Student: Which residue stands out at this site on the UspA domain-containing protein from Liquorilactobacillus vini?

Tutor: A tyrosine on a strand, which both chains of the starting antibody Fv touch.

Student: Here are the sequences, numbered sequentially along each chain rather than by an antibody scheme.

Target: MMKENQPPQLLVCLSNSASNRQTLRLAADLAAGRQAKLSGIYISQSSTLVNDPGLLANFRLAEDLGMKITILYGTDRVHLLSEYAKQKKITTLIYERGYLKG

Starting design: VH: EVQLVQSGAEVKKPGESLKISCKASGYTSDYNLIGWVRQMPGKGLEWMGIIDLGDSDTRYSPSFQGQVTISADKSISTAYLQWSSLKASDTAMYYCARVKIEGNAFEYWGQGTLVTVSS VL: DIQMTQSPSSLSASVGDRVTITCQASQDIINLLNWYQQKPGKAPKLLIYDVDDLETGVPSRFSGSGSGTDFTLTISSLQPEDIATYYCQQLDVNIRYTFGQGTKVEIK

Predicted complex (target, then binder):
């Protein structure tokens, strides 16, 4: 039986970690291989204002890879991601090791 | 339908305190950010700050930090903008707006509260 | 500290004209830009979010484009009801907003 013709929905988490550029490129490769829609998300937590050139470079890379990026404001990263993924019917969440522990 | 209803127009004298309100009603999501925007007579829009109605966490524009207080009462879905001592230069229209996830854009706007401060 | 400069400050055009409004950031922004319409005596209304995504109910004659520091709002065929002031708005990764100074559009 043929499933609905909705493409898989991949969501990649942006961060300022050293490994985020590799994570973004991997997500793009997976999306291309699966013919999936790929979007990015960044959780802006309330602790300190971030002015990090590495983070901004990661945003530009994600945009160059064709992603639309959503920014959410809040302190509970896991809750925000879970609710967003449910709402947008995300089929695969991509993040680097340790991201969810932060 | 989502609505933002602001408190009525105010006429005040310099030095008086004021607290205006913005009540959100209708369907709401767990993403509940309210922004405040000033528009001085004949001028453009100026962002003042934003508050999370869920936990009252607040961010201010540098131009307004220390000049106003933004607060919320989650139990009645209401945000507030407050001055401890008004100045004539506070004469303006004040809008509240609810943020949508997409673009963090101001999707729903209140009708505005006109504040007039004069001797 | 990012400043947003709109051009022109005002314009006058005929019904049916193509109208272009530009918004320039003082430094490269990461495409976090929205557009609003404000008619006289009314609250602002969202037109476009995320540079080029049209808000529900907004006529298709409105479109957005741009990246980096330069962004454009286009009205493909100006209508009488499009008389308004238009504002761009950027936000940063800390969810802090800046509006442009506005562009007033009138019909000749």
């Amino acid at each position: 039986m043929m499933k609905e013709n909705q493409p898989p929905q991949l969501l990649v988490c942006l961060s300022n970690s050293a490994s985020n550029r590799q994570t973004l490129r991997l997500a793009a490769d997976l999306a291309a291989g699966r013919q999936a829609k790929l979007s990015g998300i960044y959780i802006s937590q309330s602790s300190t204002l971030v002015n990090d050139p590495g983070l901004l470079a990661n945003f530009r890379l994600a945009e160059d890879l064709g992603m639309k990026i959503t920014i959410l404001y809040g302190t509970d990263r896991v809750h925000l991601l879970s609710e967003y993924a449910k709402q947008k019917k995300i089929t695969t969440l991509i993040y680097e090791r340790g991201y969810l522990k932060g | 339908e989502v609505q933002l209803v602001q408190s009525g127009a105010e006429v005040k004298k310099p030095g008086e305190s004021l607290k205006i309100s913005c009540k959100a009603s209708g369907y709401t999501s767990d993403y509940n950010l309210i922004g405040w925007v000033r528009q001085m007579p004949g001028k453009g829009l100026e962002w003042m700050g934003i508050i999370d109605l869920g936990d009252s966490d607040t961010r201010y524009s540098p131009s307004f930090q220390g000049q106003v207080t933004i607060s919320a009462d989650k139990s009645i879905s209401t945000a507030y903008l407050q001055w401890s001592s008004l100045k004539a230069s506070d004469t303006a229209m004040y809008y509240c707006a609810r943020v949508k996830i997409e673009g963090n854009a101001f999707e729903y706007w209140g009708q505005g509260t006109l504040v007039t401060v004069s001797s | 500290d990012i400043q947003m400069t709109q051009s022109p400050s005002s314009l006058s055009a005929s019904v049916g004209d193509r109208v272009t409004i530009t918004c320039q950031a003082s430094q490269d922004i990461i495409n976090l830009l929205n557009w609003y319409q404000q008619k006289p005596g009314k609250a602002p209304k969202l037109l476009i979010y995320d540079v080029d995504d049209l808000e529900t109910g907004v006529p298709s004659r409105f479109s957005g484009s741009g990246s980096g520091t330069d962004f454009t709002l286009t009205i493909s065929s100006l209508q009488p009801e499009d008389i308004a002031t238009y504002y761009c708005q950027q936000l940063d990764v800390n969810i802090r907003y800046t509006f442009g100074q506005g562009t007033k559009v009138e019909i000749k």

Tutor: That tyrosine is Y73. The heavy chain also reaches the target's L72, Y84 and K88, while the light chain meets I71, K68 and a helix bearing F59, R60 and E63. All structures and binding changes here are computed, not measured.

Student: What happens with heavy I101T + light D53E?

Tutor: The pair is predicted to be neutral, so the starting design remains the current lead. In CDR-H3, the smaller threonine keeps the target's L72 but loses Y84. In CDR-L2, glutamate touches K68 without the old salt bridge. Neither lost contact seems essential.

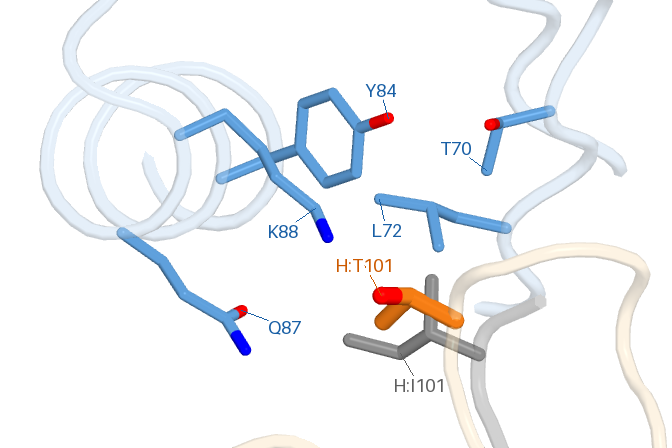
Heavy I101T is shown near L72 and Y84, with the old side chain gray, the new one orange and target residues blue. Throughout, dashed lines are the polar contacts of just the one model drawn; the text goes by what most predictions agree on, which may be fewer bonds.

Student: And light I30P + L91F + V93Q?

Tutor: This comes out ahead in the prediction and becomes the current lead. In CDR-L1, proline keeps the target's F59 and trades R60 for L56. In CDR-L3, phenylalanine reaches I71, where leucine had no steady contact, and glutamine adds Y42 while losing a backbone hydrogen bond to S44. Wider nonpolar coverage may help, but no single mutation can take the credit.

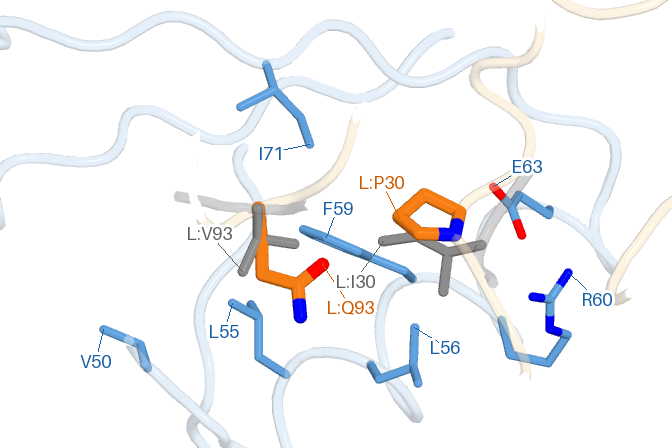
Light V93Q and I30P are shown with the target's L55, L56, F59 and R60.

Student: How about heavy R59Y + N104M?

Tutor: It falls far behind in the prediction. In CDR-H2, tyrosine still touches the target's Y73 but lacks arginine's hydrogen bond to the S46 backbone. In CDR-H3, methionine merely grazes I71, whose backbone asparagine had bonded. Losing two polar anchors is a plausible cause.

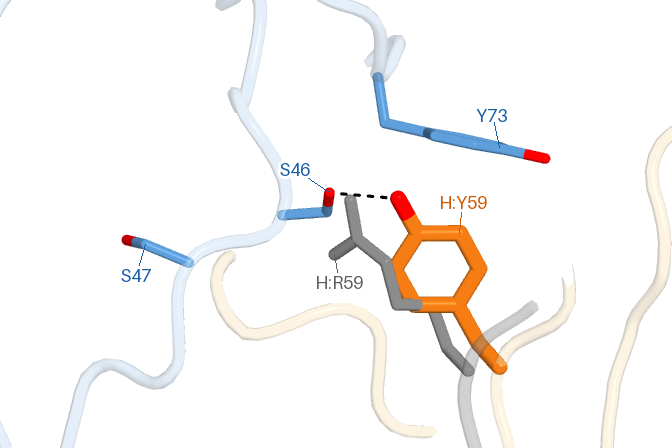
Heavy R59Y is shown beside the target's S46, S47 and Y73.

Student: What about heavy I50S + light F91M?

Tutor: The pair is predicted to be strongly deleterious. In the current lead, heavy I50 in CDR-H2 brushes the target's Y73 and light F91 rests on I71. The mutant cannot be placed with confidence, so no new contacts explain the result.

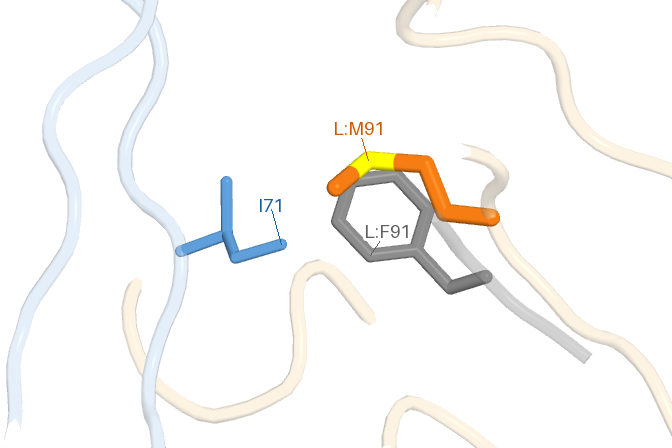
Light F91M is shown with the target's I71.

Student: Suppose we take light N31F + R96N?

Tutor: That comes out behind in the prediction. In CDR-L1, asparagine hydrogen-bonds to the target's R60 and E63, whereas phenylalanine hardly reaches E63; a nonpolar ring probably suits this charged patch poorly. In CDR-L3, the shorter residue at 96 loses L49.

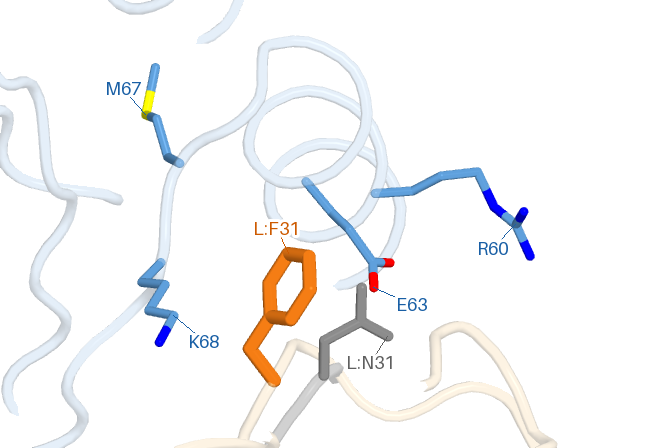
Light N31F is shown near the target's R60, E63 and K68.

Student: And heavy R59Q + light R96T?

Tutor: These are predicted to be deleterious. Glutamine bonds to the target's S47 instead of the S46 backbone and leaves Y73, while threonine gives up L49. Arginine's reach may matter at either position.

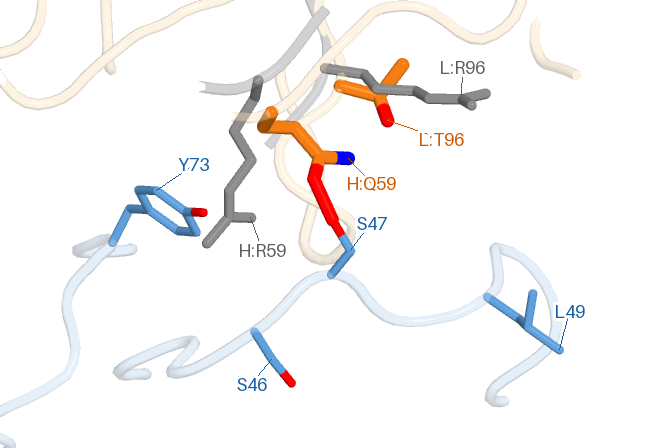
Heavy R59Q and light R96T are shown with the target's S46, S47, L49 and Y73.

Student: What does heavy L33F + light P30F do?

Tutor: It is predicted to be beneficial and is now the current lead. Heavy F33 in CDR-H1 lies against the target's Y73, as leucine did. Light F30 keeps L56 and F59 and adds R60, E63 and I69. A broad ring can cover both hydrophobic residues and the carbon stems of charged ones, though either mutation could be responsible.

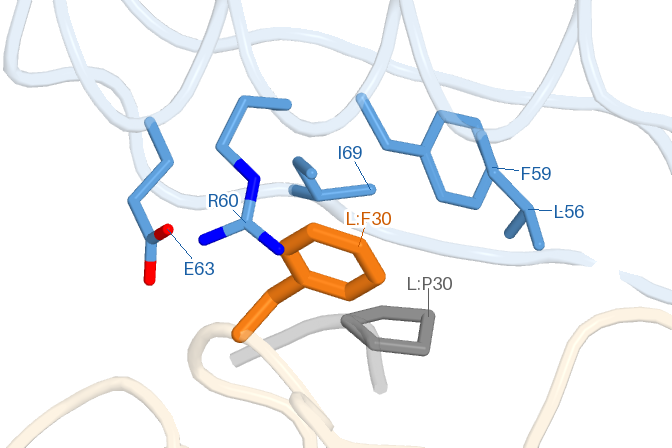
Light P30F is shown with the target's L56, F59, R60, E63 and I69.

Student: How does heavy Y31L + R59N + light F91D fare?

Tutor: Far behind in the prediction, and the pose shifts. In CDR-H1, leucine retains the target's L80 but loses L72, Y73 and the hydrogen bond to Y73's backbone. Asparagine bonds to the backbone of S47 instead of S46. Aspartate loses I71, a hydrophobic neighbor unlikely to welcome a charge.

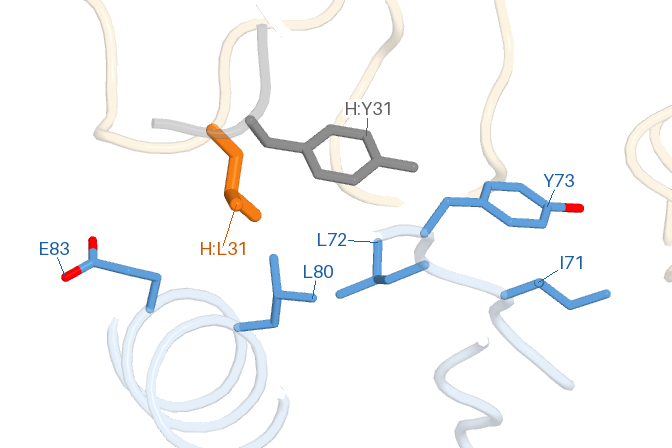
Heavy Y31L is shown near the target's L72, Y73 and L80.

Student: What of light N31D + L32N + D52G?

Tutor: The prediction puts it behind. Aspartate loses asparagine's hold on the target's K68 and I69 and sits near E63, which probably repels it. Next door, the polar N32 only skims I71, where leucine made firm contact. Glycine in CDR-L2 removes a salt bridge to K68.

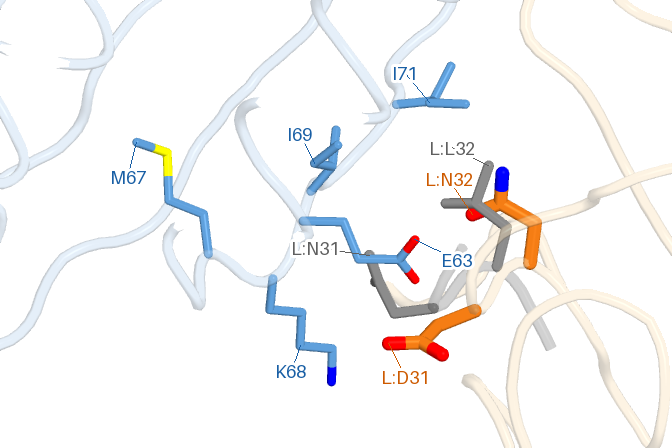
Light N31D and L32N are shown with the target's E63, K68, I69 and I71.

Student: And light N31S + I95V?

Tutor: That is predicted to be neutral, leaving the current lead unchanged. Serine preserves the contact with the target's K68 and the bond to the I69 backbone, and also bonds to E63. In CDR-L3, valine meets Y73 as isoleucine did. Both appear to be workable substitutes.

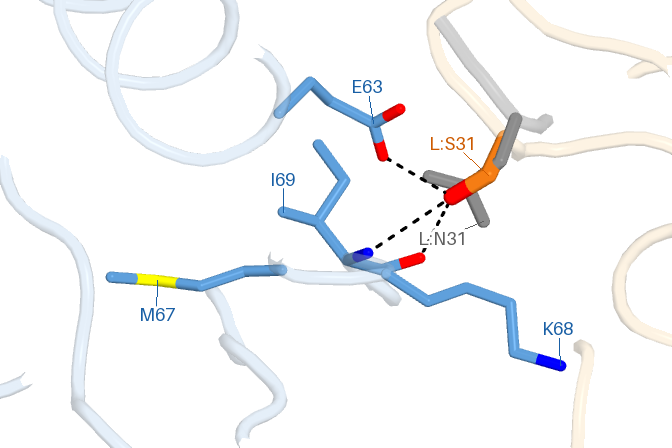
Light N31S is shown beside the target's E63, K68 and I69.

Student: What about heavy E102H + light Y97R?

Tutor: A strongly deleterious pair, by the prediction. In CDR-H3, histidine keeps the bond to the target's Q87 and adds Y84, but forfeits the K88 salt bridge. In CDR-L3, arginine loses tyrosine's contact with Y73. That salt bridge also vanishes in the previous, neutral design, so I suspect the lost ring, without proof.

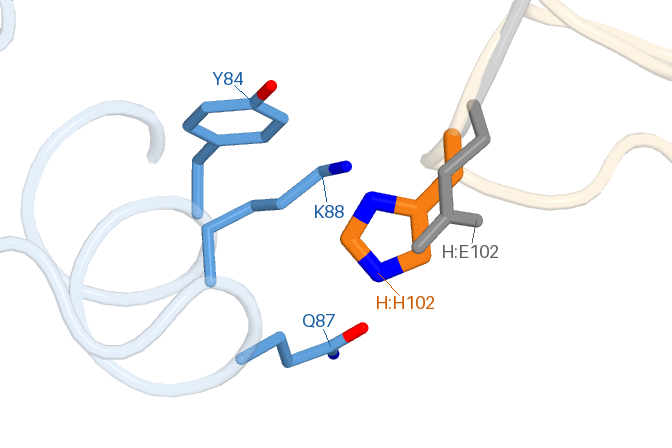
Heavy E102H is shown with the target's Y84, Q87 and K88.

Student: How about heavy V99I + light I95P?

Tutor: It comes out ahead in the prediction and takes over as the current lead. Neither residue at heavy 99, in CDR-H3, steadily touches the target, and proline meets Y73 just as isoleucine did. Elsewhere, heavy I50 settles onto Y73 and heavy R59 bonds to the S44 backbone. The direct contacts don't explain the gain; proline may favor a useful loop shape.

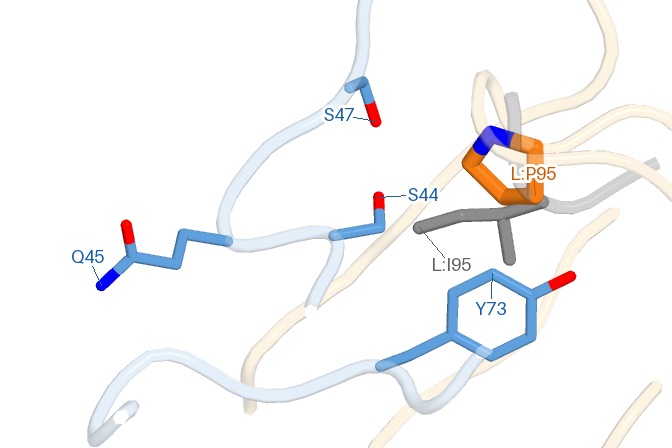
Light I95P is shown near the target's S44, S47 and Y73.

Student: And heavy D55T + light F91S + N94I?

Tutor: This lands far behind in the prediction. Threonine in CDR-H2 loses aspartate's hydrogen bond to the target's T75, and serine loses the ring's faint contact with I71 and Y73. In CDR-L3, isoleucine lies against I71 and Y73, abandoning asparagine's bonds to T48 and N51. Heavy R59 also releases S44. The new packing apparently cannot offset these losses.

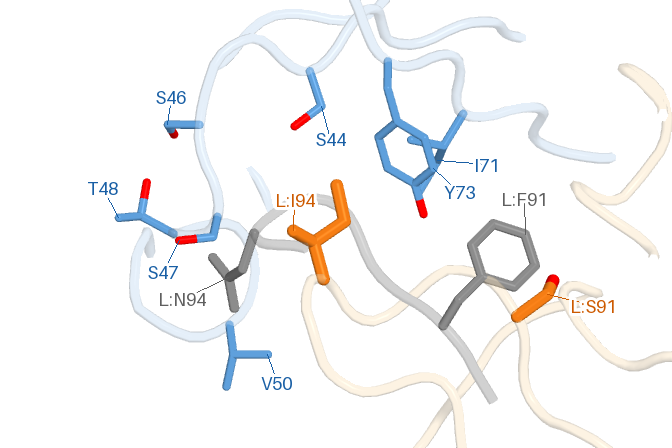
Light N94I and F91S are shown with the target's T48, I71 and Y73.

Student: What happens with heavy F33Y + light L32P + R96S?

Tutor: It is predicted to be strongly deleterious. Tyrosine stays on the target's Y73 and adds a bond to its backbone, but proline loses I71 and only grazes I69, while serine drops arginine's bond to the L49 backbone. The light-chain losses look the likelier cause.

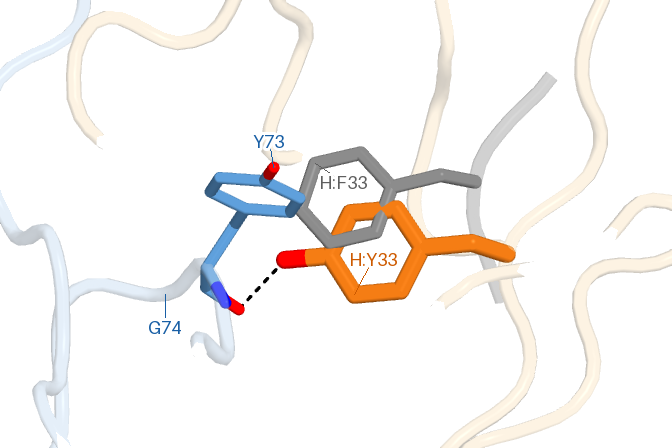
Heavy F33Y is shown beside the target's Y73 and G74.

Student: And light N94S + P95G?

Tutor: The pair trails in the prediction. Serine touches the target's V50 in place of the bonds to T48 and N51. Glycine swaps proline's packing on Y73 for a backbone hydrogen bond, and heavy R59 loses S44. A more flexible loop may hold its partners less well.

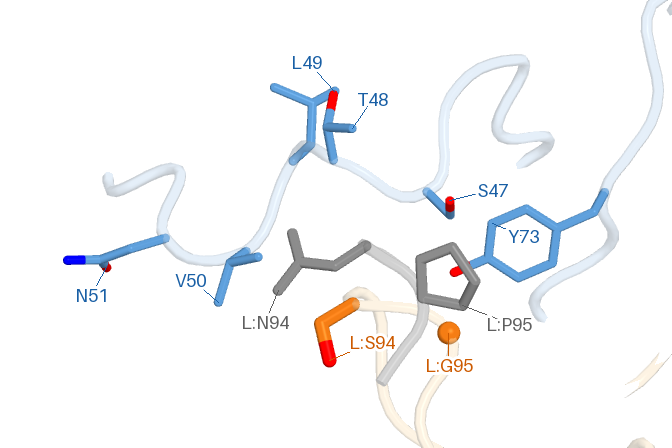
Light N94S and P95G are shown with the target's T48, V50, N51 and Y73.

Student: What about heavy F33L + light F30I + Q93V?

Tutor: These returns to the starting residues come out behind in the prediction. Leucine still touches the target's Y73, but isoleucine gives up R60 and I69. Valine gains F59 and I71 while losing glutamine's bond to N51. This fits a benefit from the larger side chains without showing which matters.

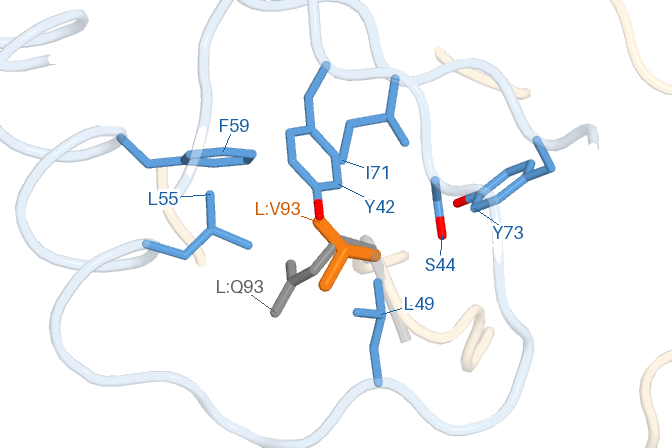
Light Q93V is shown near the target's Y42, L55, F59 and I71.

Student: Which design is best overall?

Tutor: The current lead, with heavy L33F + V99I and light I30F + L91F + V93Q + I95P. It comes out far ahead of the start, with a confidently predicted interface.

Final design: VH: EVQLVQSGAEVKKPGESLKISCKASGYTSDYNFIGWVRQMPGKGLEWMGIIDLGDSDTRYSPSFQGQVTISADKSISTAYLQWSSLKASDTAMYYCARIKIEGNAFEYWGQGTLVTVSS VL: DIQMTQSPSSLSASVGDRVTITCQASQDIFNLLNWYQQKPGKAPKLLIYDVDDLETGVPSRFSGSGSGTDFTLTISSLQPEDIATYYCQQFDQNPRYTFGQGTKVEIK

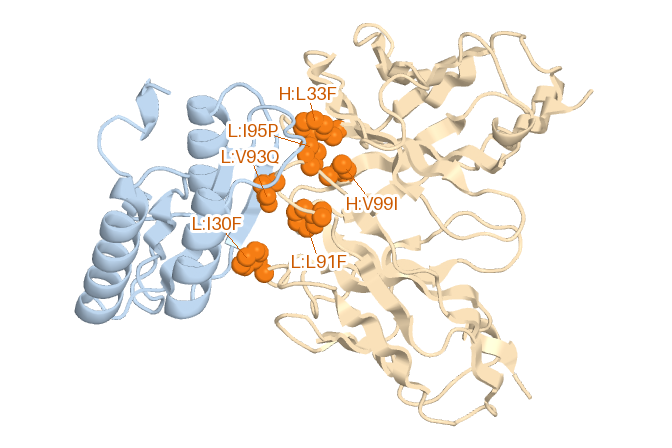
The final complex shows the target in pale blue, the binder in pale orange and side chains that differ from the start as orange spheres.

Student: So what does this target want?

Tutor: The predictions favor surrounding its Y73 with rings and nonpolar side chains: heavy Y31, F33 and I50, and light P95 and Y97. They also favor a broad aromatic at light 30 over the target's F59 and I69, with hydrophobic light L32 and F91 near I71.

Around that core they favor hydrogen bonding: heavy R59 to the target's S44, heavy N104 to the I71 backbone, and light Q93, N94 and R96 to the stretch from T48 to N51. Light 31 suits a small, uncharged polar residue, and acidic heavy E102 and light D50 complement the target's K88 and K68.

Since the mutations come in groups, individual preferences remain inferences. Still, the predictions argue against replacing the arginines at heavy 59 and light 96, putting a ring or an acid at light 31, shrinking light 91, or trading the nonpolar cover on I71 and Y73 for polar or charged side chains.